The target was a thioesterase from Sphingobacteriaceae, possibly a single domain of a larger protein. The site addressed by the binder, a nanobody, comprised a β-strand edge, the adjoining loops and one face of the C-terminal helix. All structures and binding outcomes described here were computed, and none was measured.

Target sequence: MFTKPHEVHLRWSDLDPNFHLRHSSYYDLASQHRMDMLNSYGLTTTVMQEQYFAPVLLREECIFHREIRADDKIHIRLGLKEVINEGTRWTLVHQFTNFNNKRMAELTVDISWLNLKTRRLARPLPEIVKALYNSIMSEIG

Starting nanobody sequence: EVQLVESGGGLVQAGESLRLSCAASGSISKNAVMGWYRQPPGKQREGVAAIFGESDTSYAESVKGRFAISKANAKNTVYLQMNSLRPEDTAVYYCKVHQGMTGYWGQGTQVTVSS

Co-folded model of the target and the binder:
């Protein structure tokens, strides 16, 4: 289950010499979408700094099904596939689709919520992260 | 694989209480995230309460102070105590457990609050 589609506009700098979306650009677009999502729920970098926690990226994987071309209209949908370790580790999936809902790529990340003072898992989980979980689950539910 | 069965719903008057139960048929890790969700008539499903592992909880603002989530690990059961019920709490209530690649959902139990 995924969020509603969010339209992504490709920049010229995102393209390779054949005018397709460069493989590295998928990760940048996904990262920006995650940050936009966090900001939309009030989880800004200022809040993270004030409360001494951050999401740390542990692993990224992208599966490419179809090439994305310069003039394609692309949507990203976000899914929350796995939540373990009392909510401190999340697996997020980004589904890239075109106007006809054809699956172009799937990008999966594993993150952990880290306590910045101790450099260990953020236990207890910050209140705003718990609220984020409920909000995401309401949207994708 | 885990199967979830909700119970305890019904018809009540505004101001009354209900306790929902969600029994799991499979093993649930004490580290799992468990929650209650509801779907009001004609609306999208929304989050109500979640418990993160043993004791960390989170609530929707509309139910904070009125609802309480808890669990009994020995019974593989999660509960939702609903106090001071209002007509706007009328919904199908769903239990969810998140401990694998994809979360597991119950079938839902109807709660109807009349004025």

Residues were numbered sequentially along each chain, without an antibody numbering scheme. In the starting model, the binder's CDR2 lay against target Leu125, Lys130, Tyr133 and Asn134, while CDR3 met the target strand from Leu80 to Val83 and reached Tyr133 and Met137 on the helix. CDR1 touched target Val83, Glu86 and Tyr133, and framework residues met the end of the helix. Each design was built from the best design so far and compared with it.

F52Y+S58L was predicted to compromise binding severely. In the starting design, binder Phe52 packed against target Leu125, Lys130 and Tyr133, and binder Ser58 lay against Lys130 and hydrogen-bonded to Asn134. The variant could not be placed on the target with confidence. Tyrosine adds a hydroxyl that may be hard to bury, and leucine cannot make the serine's hydrogen bond, but the two effects were not separable.

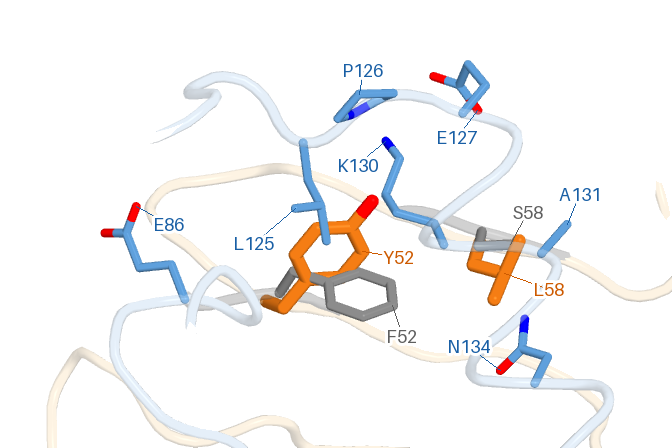
F52Y+S58L overlaid on the earlier pose near target Leu125, Lys130 and Asn134, with old side chains in gray, new ones in orange and target residues in blue. Dashes in these pictures mark polar contacts in a single prediction; only those that persist from model to model count as bonds in the text.

F52P yielded a binder expected to grip the target far less firmly than the starting design. No reliable complex emerged. Proline removes the aromatic ring that lay against target Leu125, Lys130 and Tyr133, and it also restricts the backbone at the start of CDR2, so either lost packing or a distorted loop could have been responsible.

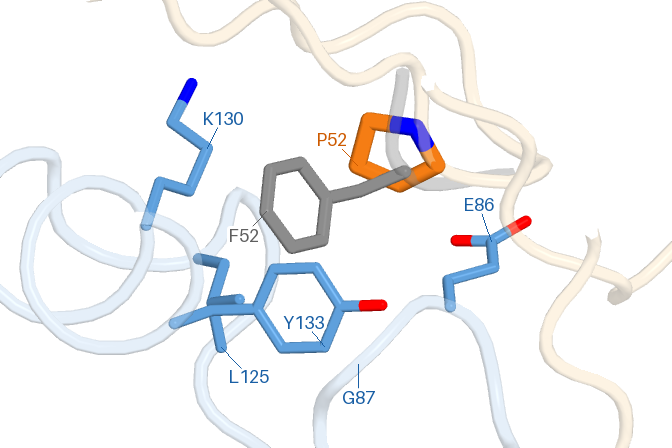
F52P superposed on the earlier pose, with target Leu125, Lys130 and Tyr133.

In silico, F52V looked like a major downgrade. It too lacked a dependable binding pose. Valine is hydrophobic and does not share proline's backbone restriction, so hydrophobicity alone appeared insufficient at binder position 52. The reach and flat face of phenylalanine were probably needed to span target Leu125, Tyr133 and the aliphatic stem of Lys130.

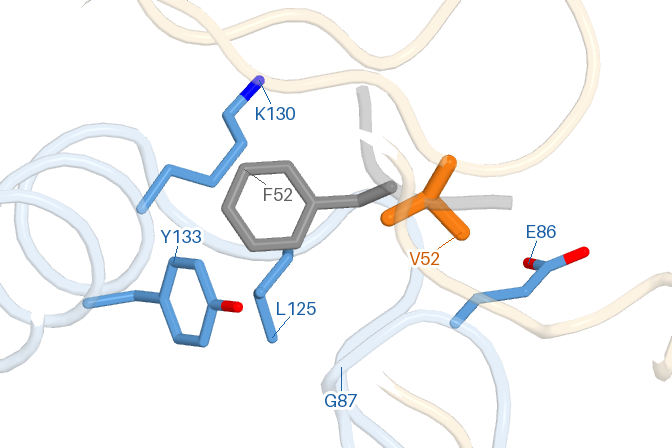
F52V superposed on the earlier pose beside target Leu125, Lys130 and Tyr133.

The T57I form was predicted to grip the target more tightly, and it became the best design so far. Binder residue 57 hydrogen-bonded to target Lys130 through its backbone both before and after the substitution. Elsewhere, binder Tyr37 gained a hydrogen bond to target Asn134, while binder Val33, His98 and Met101 lost packing against target Val83, Glu82 and Lys81, respectively. These contacts did not readily explain the gain. Isoleucine retains threonine's β-branching and may have supported the local backbone shape.

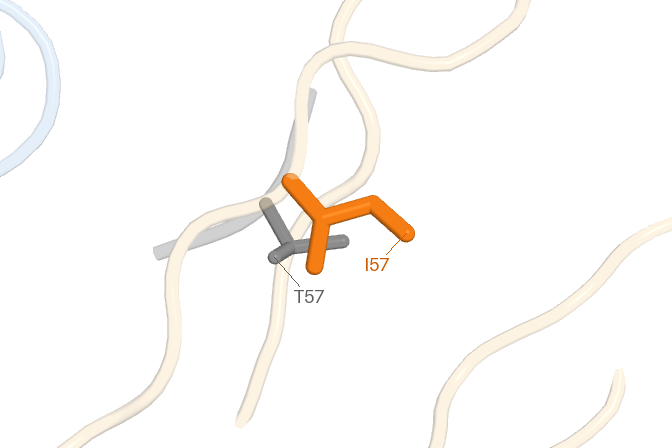
T57I, with no target residue close enough to be drawn.

The G53L+I57L variant was expected to be much less able to bind. Binder Gly53 had only grazed target Glu86, and Ile57 had supplied the backbone bond to target Lys130. The variant found no convincing pose. A leucine at 53 could crowd the loop or forbid a conformation open to glycine, and a leucine at 57 gives up β-branching, but neither was tested alone.

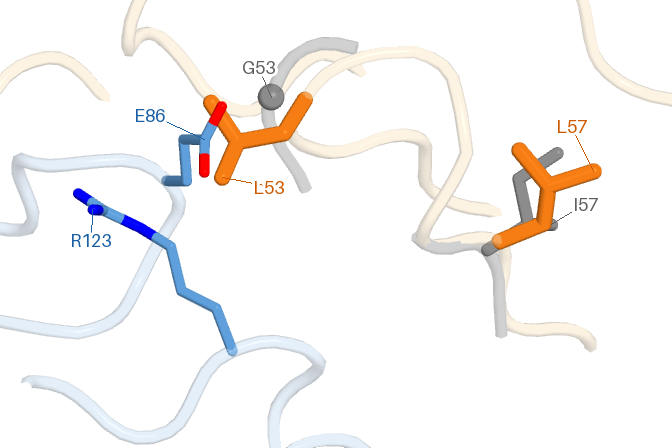
G53L+I57L overlaid on the earlier pose, with target Glu86 and Arg123.

D56L was predicted to impair binding heavily. In the best design so far, binder Asp56 packed against target Pro124 and Lys130, formed a salt bridge with Lys130 and hydrogen-bonded to the backbone of Leu125. Leucine has a similar branched shape but can make neither polar interaction, and the variant had no trustworthy pose. This suggested that the position needed a side chain able to hydrogen-bond.

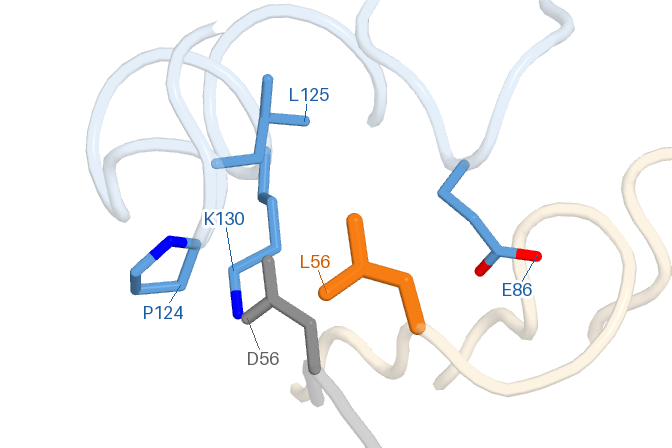
D56L among target Glu86, Pro124, Leu125 and Lys130.

D56Y+Q99E gave a binder modelled to hold the target far less firmly. Its placement on the target was uncertain. Tyrosine replaced the short carboxylate that had engaged target Lys130 and Leu125 with a bulky ring, while glutamate added a charge at binder position 99, where glutamine had scarcely met target Val83. The richer contacts of Asp56 made its loss the likelier cause, although the pairing left this unproven.

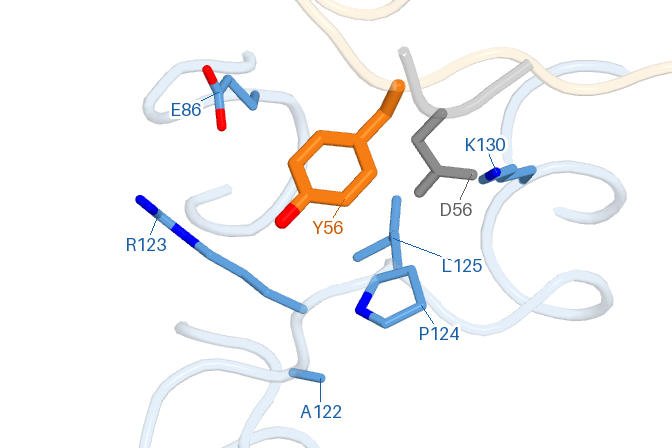
D56Y with target Glu86, Pro124, Leu125 and Lys130.

Assessed computationally, G100N appeared to be a steep downgrade. Binder Gly100 had only brushed target Glu82, Val83 and Ile84, yet the asparagine variant could not be positioned reliably. Sparse contacts therefore did not mean that a position was free to change. Glycine may have allowed CDR3 to turn tightly or to approach the target strand more closely than a residue with a side chain could.

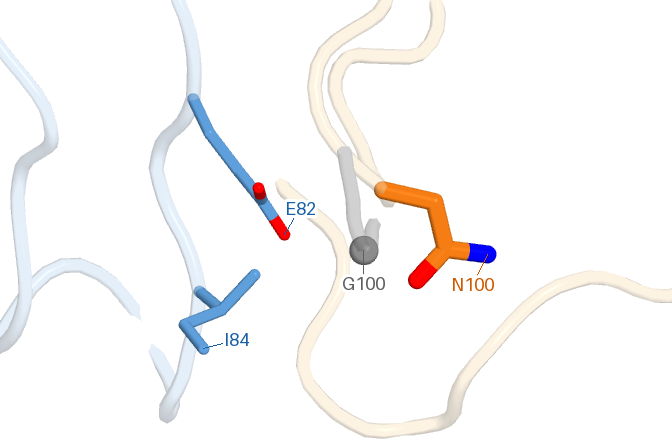
G100N next to target Glu82 and Ile84.

The D56T+M101L form was computed to bind more tightly, and both substitutions were carried forward. Binder residue 56 gave up its contacts with target Pro124 and Lys130, including the salt bridge, and its hydrogen bond to Leu125. Thr56 instead hydrogen-bonded to target Glu86 through backbone and side chain, and packed against Glu86 and Leu125. A small hydroxyl donor suits a carboxylate that aspartate would repel. In CDR3, the backbone bond from binder Met101 to target Glu82 gave way to backbone pairing between Leu101 and target Lys81, with packing on Gly79 and Lys81.

The change spread to neighbouring residues. Binder Asn31 moved from target Glu86 to Ile84, binder Val33 and Phe52 gained packing on target Val83, and the bond from binder Tyr37 to target Asn134 disappeared. Neither substitution could be given sole credit, but the salt bridge was evidently dispensable in this arrangement.

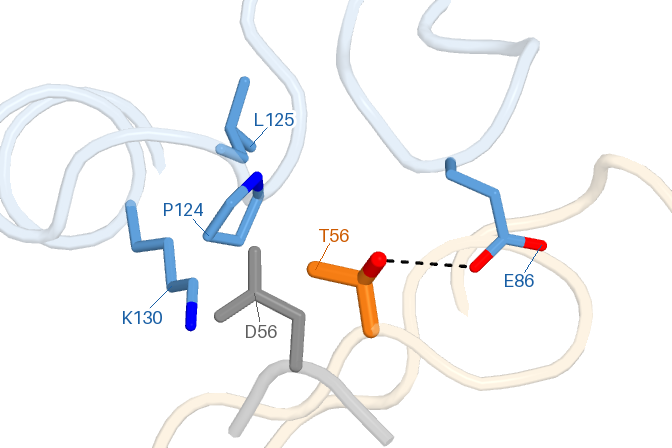
D56T with target Glu86, Pro124, Leu125 and Lys130.

The T102R variant was expected to be about as able to bind as the best design so far, and it was not retained. Binder Thr102 had packed against target Met1, whereas arginine made no persistent target contact. Binder Gly100 also lost its backbone pairing with target Lys81. The position seemed peripheral, with room for a long, charged side chain but no benefit from one.

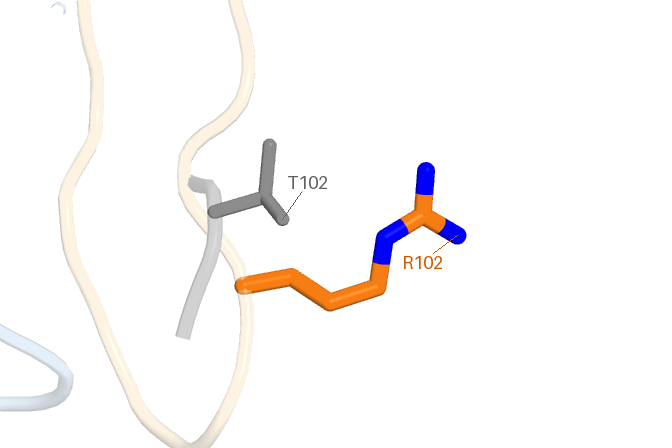
T102R, with the earlier binder laid onto the new pose and no target residue near enough to be drawn.

Q99A was predicted to improve binding and was carried forward. Glutamine and alanine at this binder position both made only marginal contact with target Lys81, so the effect was probably indirect. Binder Leu101 exchanged its backbone pairing with target Lys81 for pairing with Met1 and gained packing on target Val93, while binder Arg45 lost a hydrogen bond to the backbone of target Gly141. Trimming a largely unengaged side chain may have let CDR3 seat its leucine better.

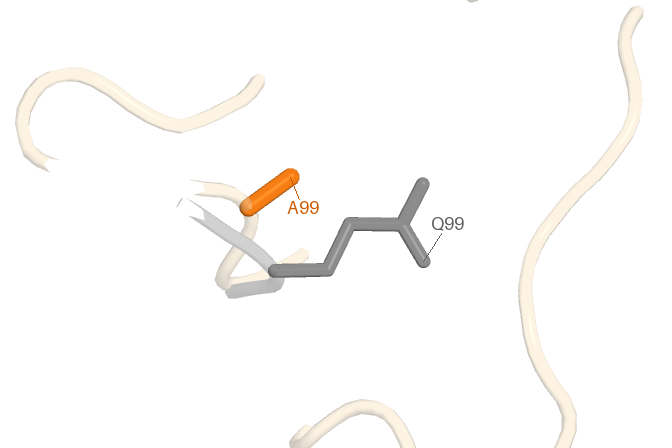
Q99A, with no target residue within drawing range.

G53R+L101N produced a binder expected to hold the target much more weakly. No credible complex was obtained. Binder Leu101 had paired with the backbone of target Met1 and packed against Phe2, Gly79, Lys81 and Val93, a largely nonpolar surface poorly suited to an asparagine amide. Arginine also put a large side chain in place of binder Gly53, at the fringe of target Glu86. Either substitution could have accounted for the loss.

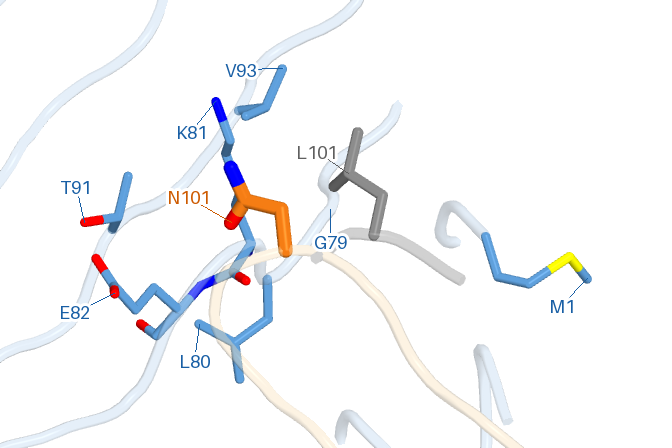
L101N overlaid on the earlier pose, with target Met1, Gly79, Lys81 and Val93.

In the models, T56R looked like a severe downgrade. The hydrogen bonds from binder Thr56 to target Glu86 and its packing on Leu125 gave way to an unresolved pose. Arginine could in principle pair with Glu86, but it was probably too long for this space and may have brought positive charge near target Lys130.

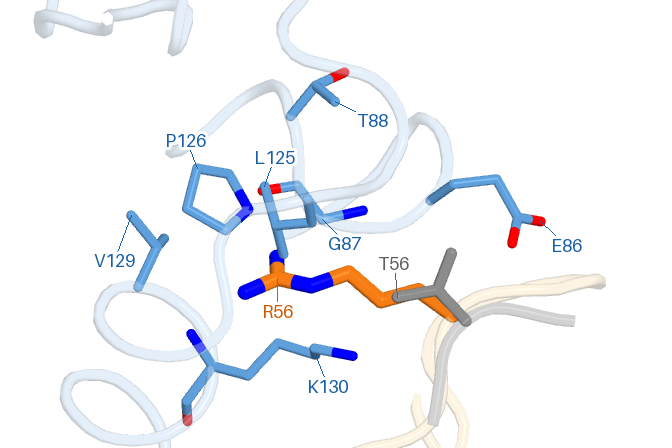
T56R superposed on the earlier pose among target Glu86, Leu125 and Lys130.

The S55K form was predicted to grip the target about as tightly as the best design so far, and it was not adopted. Binder Ser55 had hydrogen-bonded to target Glu86 through both backbone and hydroxyl. Lysine kept the backbone bond and formed no salt bridge. The main chain thus appeared to matter more than the side chain at this position.

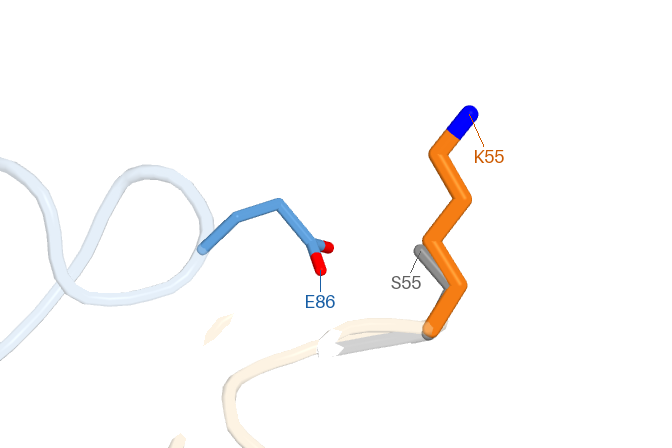
S55K beside target Glu86.

The T56Y+G100D variant was expected to be far less capable of binding. It had no well-defined pose. Tyrosine put a large ring where binder Thr56 had fitted against target Glu86 and Leu125. Aspartate replaced binder Gly100, which paired with the backbone of target Lys81, and may have brought a negative charge close to target Glu82. The result agreed with earlier losses at both positions without apportioning the effect.

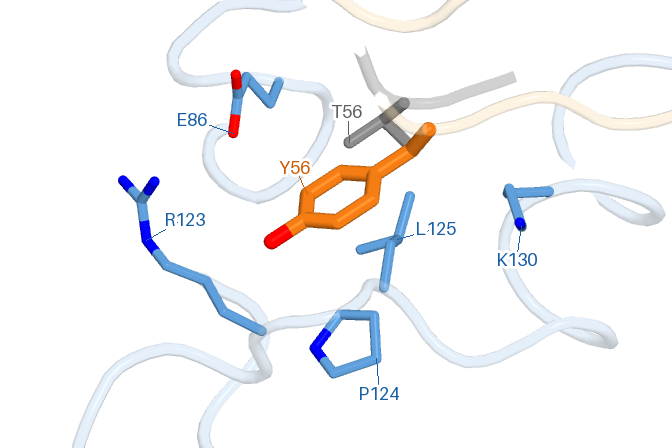
T56Y with target Glu86, Pro124, Leu125 and Lys130.

T56I+S58G was predicted to weaken binding greatly. Binder Ile56 still packed against target Glu86 but lost the hydrogen bonds to it and the packing on Leu125. Binder Glu54 and Ser55 also lost their backbone bonds to Glu86. Gly58 lacked the serine's hydrogen bond to target Asn134 and only skimmed that residue and Lys130. Because isoleucine is β-branched like threonine, the unravelling around Glu86 suggested a role for the hydroxyl, although S58G may have contributed.

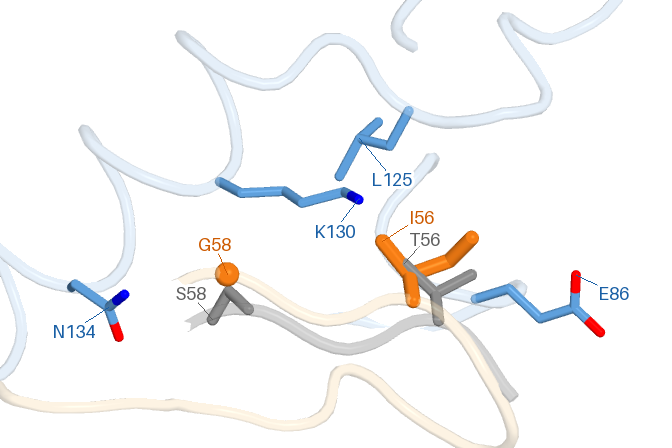
T56I+S58G with target Glu86, Leu125, Lys130 and Asn134.

E54H+T56K yielded a binder computed to grip the target far less firmly. Binder Glu54 and Thr56 had both hydrogen-bonded to target Glu86, and the variant could not be placed with any certainty. Histidine could in principle keep the backbone bond at 54. Lysine at 56 resembled arginine in length and charge and was the more plausible cause, though it was not isolated.

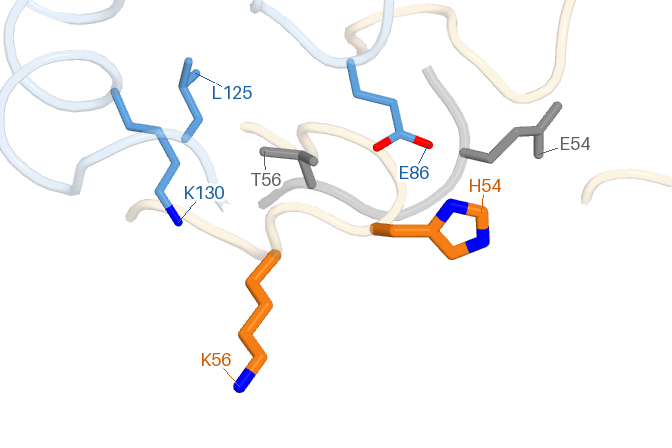
E54H+T56K near target Glu86, Leu125 and Lys130.

Checked in silico, L101Y looked like a downgrade. Binder Tyr101 kept the packing on target Phe2, Lys81 and Val93 but lost that on Gly79. Its backbone paired with target Lys81 instead of Met1, and binder Gly100 lost its own pairing with Lys81. The larger ring apparently could use this surface only by shifting CDR3 along the strand edge.

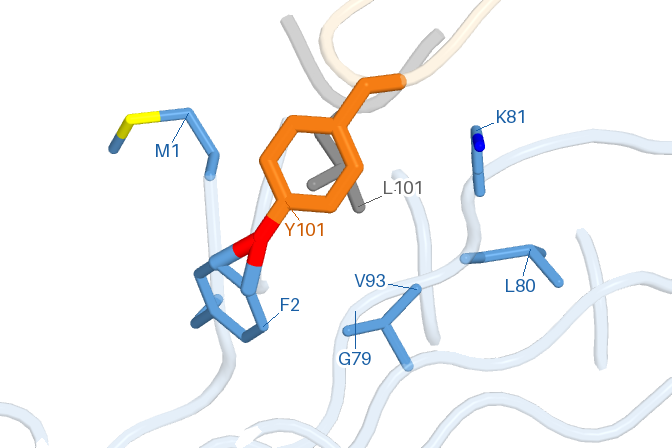
L101Y with target Met1, Phe2, Gly79, Lys81 and Val93.

The best design overall carried D56T+T57I+Q99A+M101L. It was predicted to bind far better than the starting nanobody, and its interface was modelled with confidence.

Final sequence: EVQLVESGGGLVQAGESLRLSCAASGSISKNAVMGWYRQPPGKQREGVAAIFGESTISYAESVKGRFAISKANAKNTVYLQMNSLRPEDTAVYYCKVHAGLTGYWGQGTQVTVSS

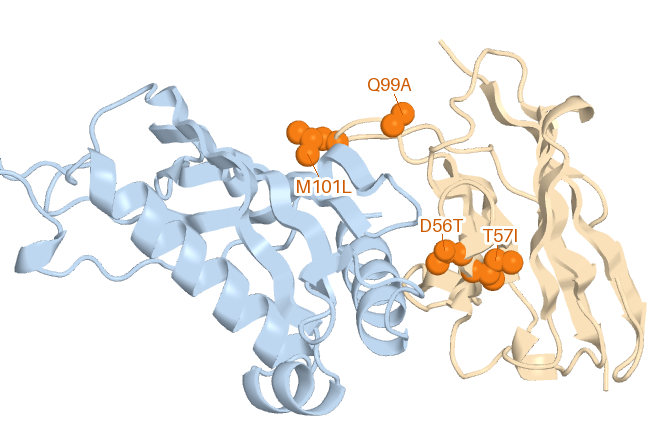
The whole final complex, with the target in pale blue, the binder in pale orange and side chains that differ from the start as orange spheres.

Taken together, the predictions favored a binder that engaged this target through both CDR2 and CDR3. In CDR2, they favored phenylalanine at 52 against target Val83, Lys130 and Tyr133, and a small polar residue at 56, with threonine in the best design joining the backbones of binder residues 54 and 55 in hydrogen bonding to target Glu86. Isoleucine was preferred to threonine at 57. Gly53 and Ser58, the latter bonded to target Asn134, were best left in place, although they were changed only alongside other residues.

In CDR3, the predictions favored alanine at 99, glycine at 100 for backbone pairing with target Lys81, and a medium-sized aliphatic residue such as leucine at 101 against target Phe2, Gly79 and Val93. Binder His98 bridged target Leu80, Tyr133 and Met137, and binder Val33, Tyr37, Gly47, Lys96 and Trp105 also lined the helix, but none of these was varied. Binder positions 55 and 102 accepted a basic residue without predicted gain. The changes to avoid were removing the ring at 52, placing a long, bulky or purely hydrophobic side chain at 56, replacing the glycine at 100, and putting tyrosine or, less certainly, asparagine at 101.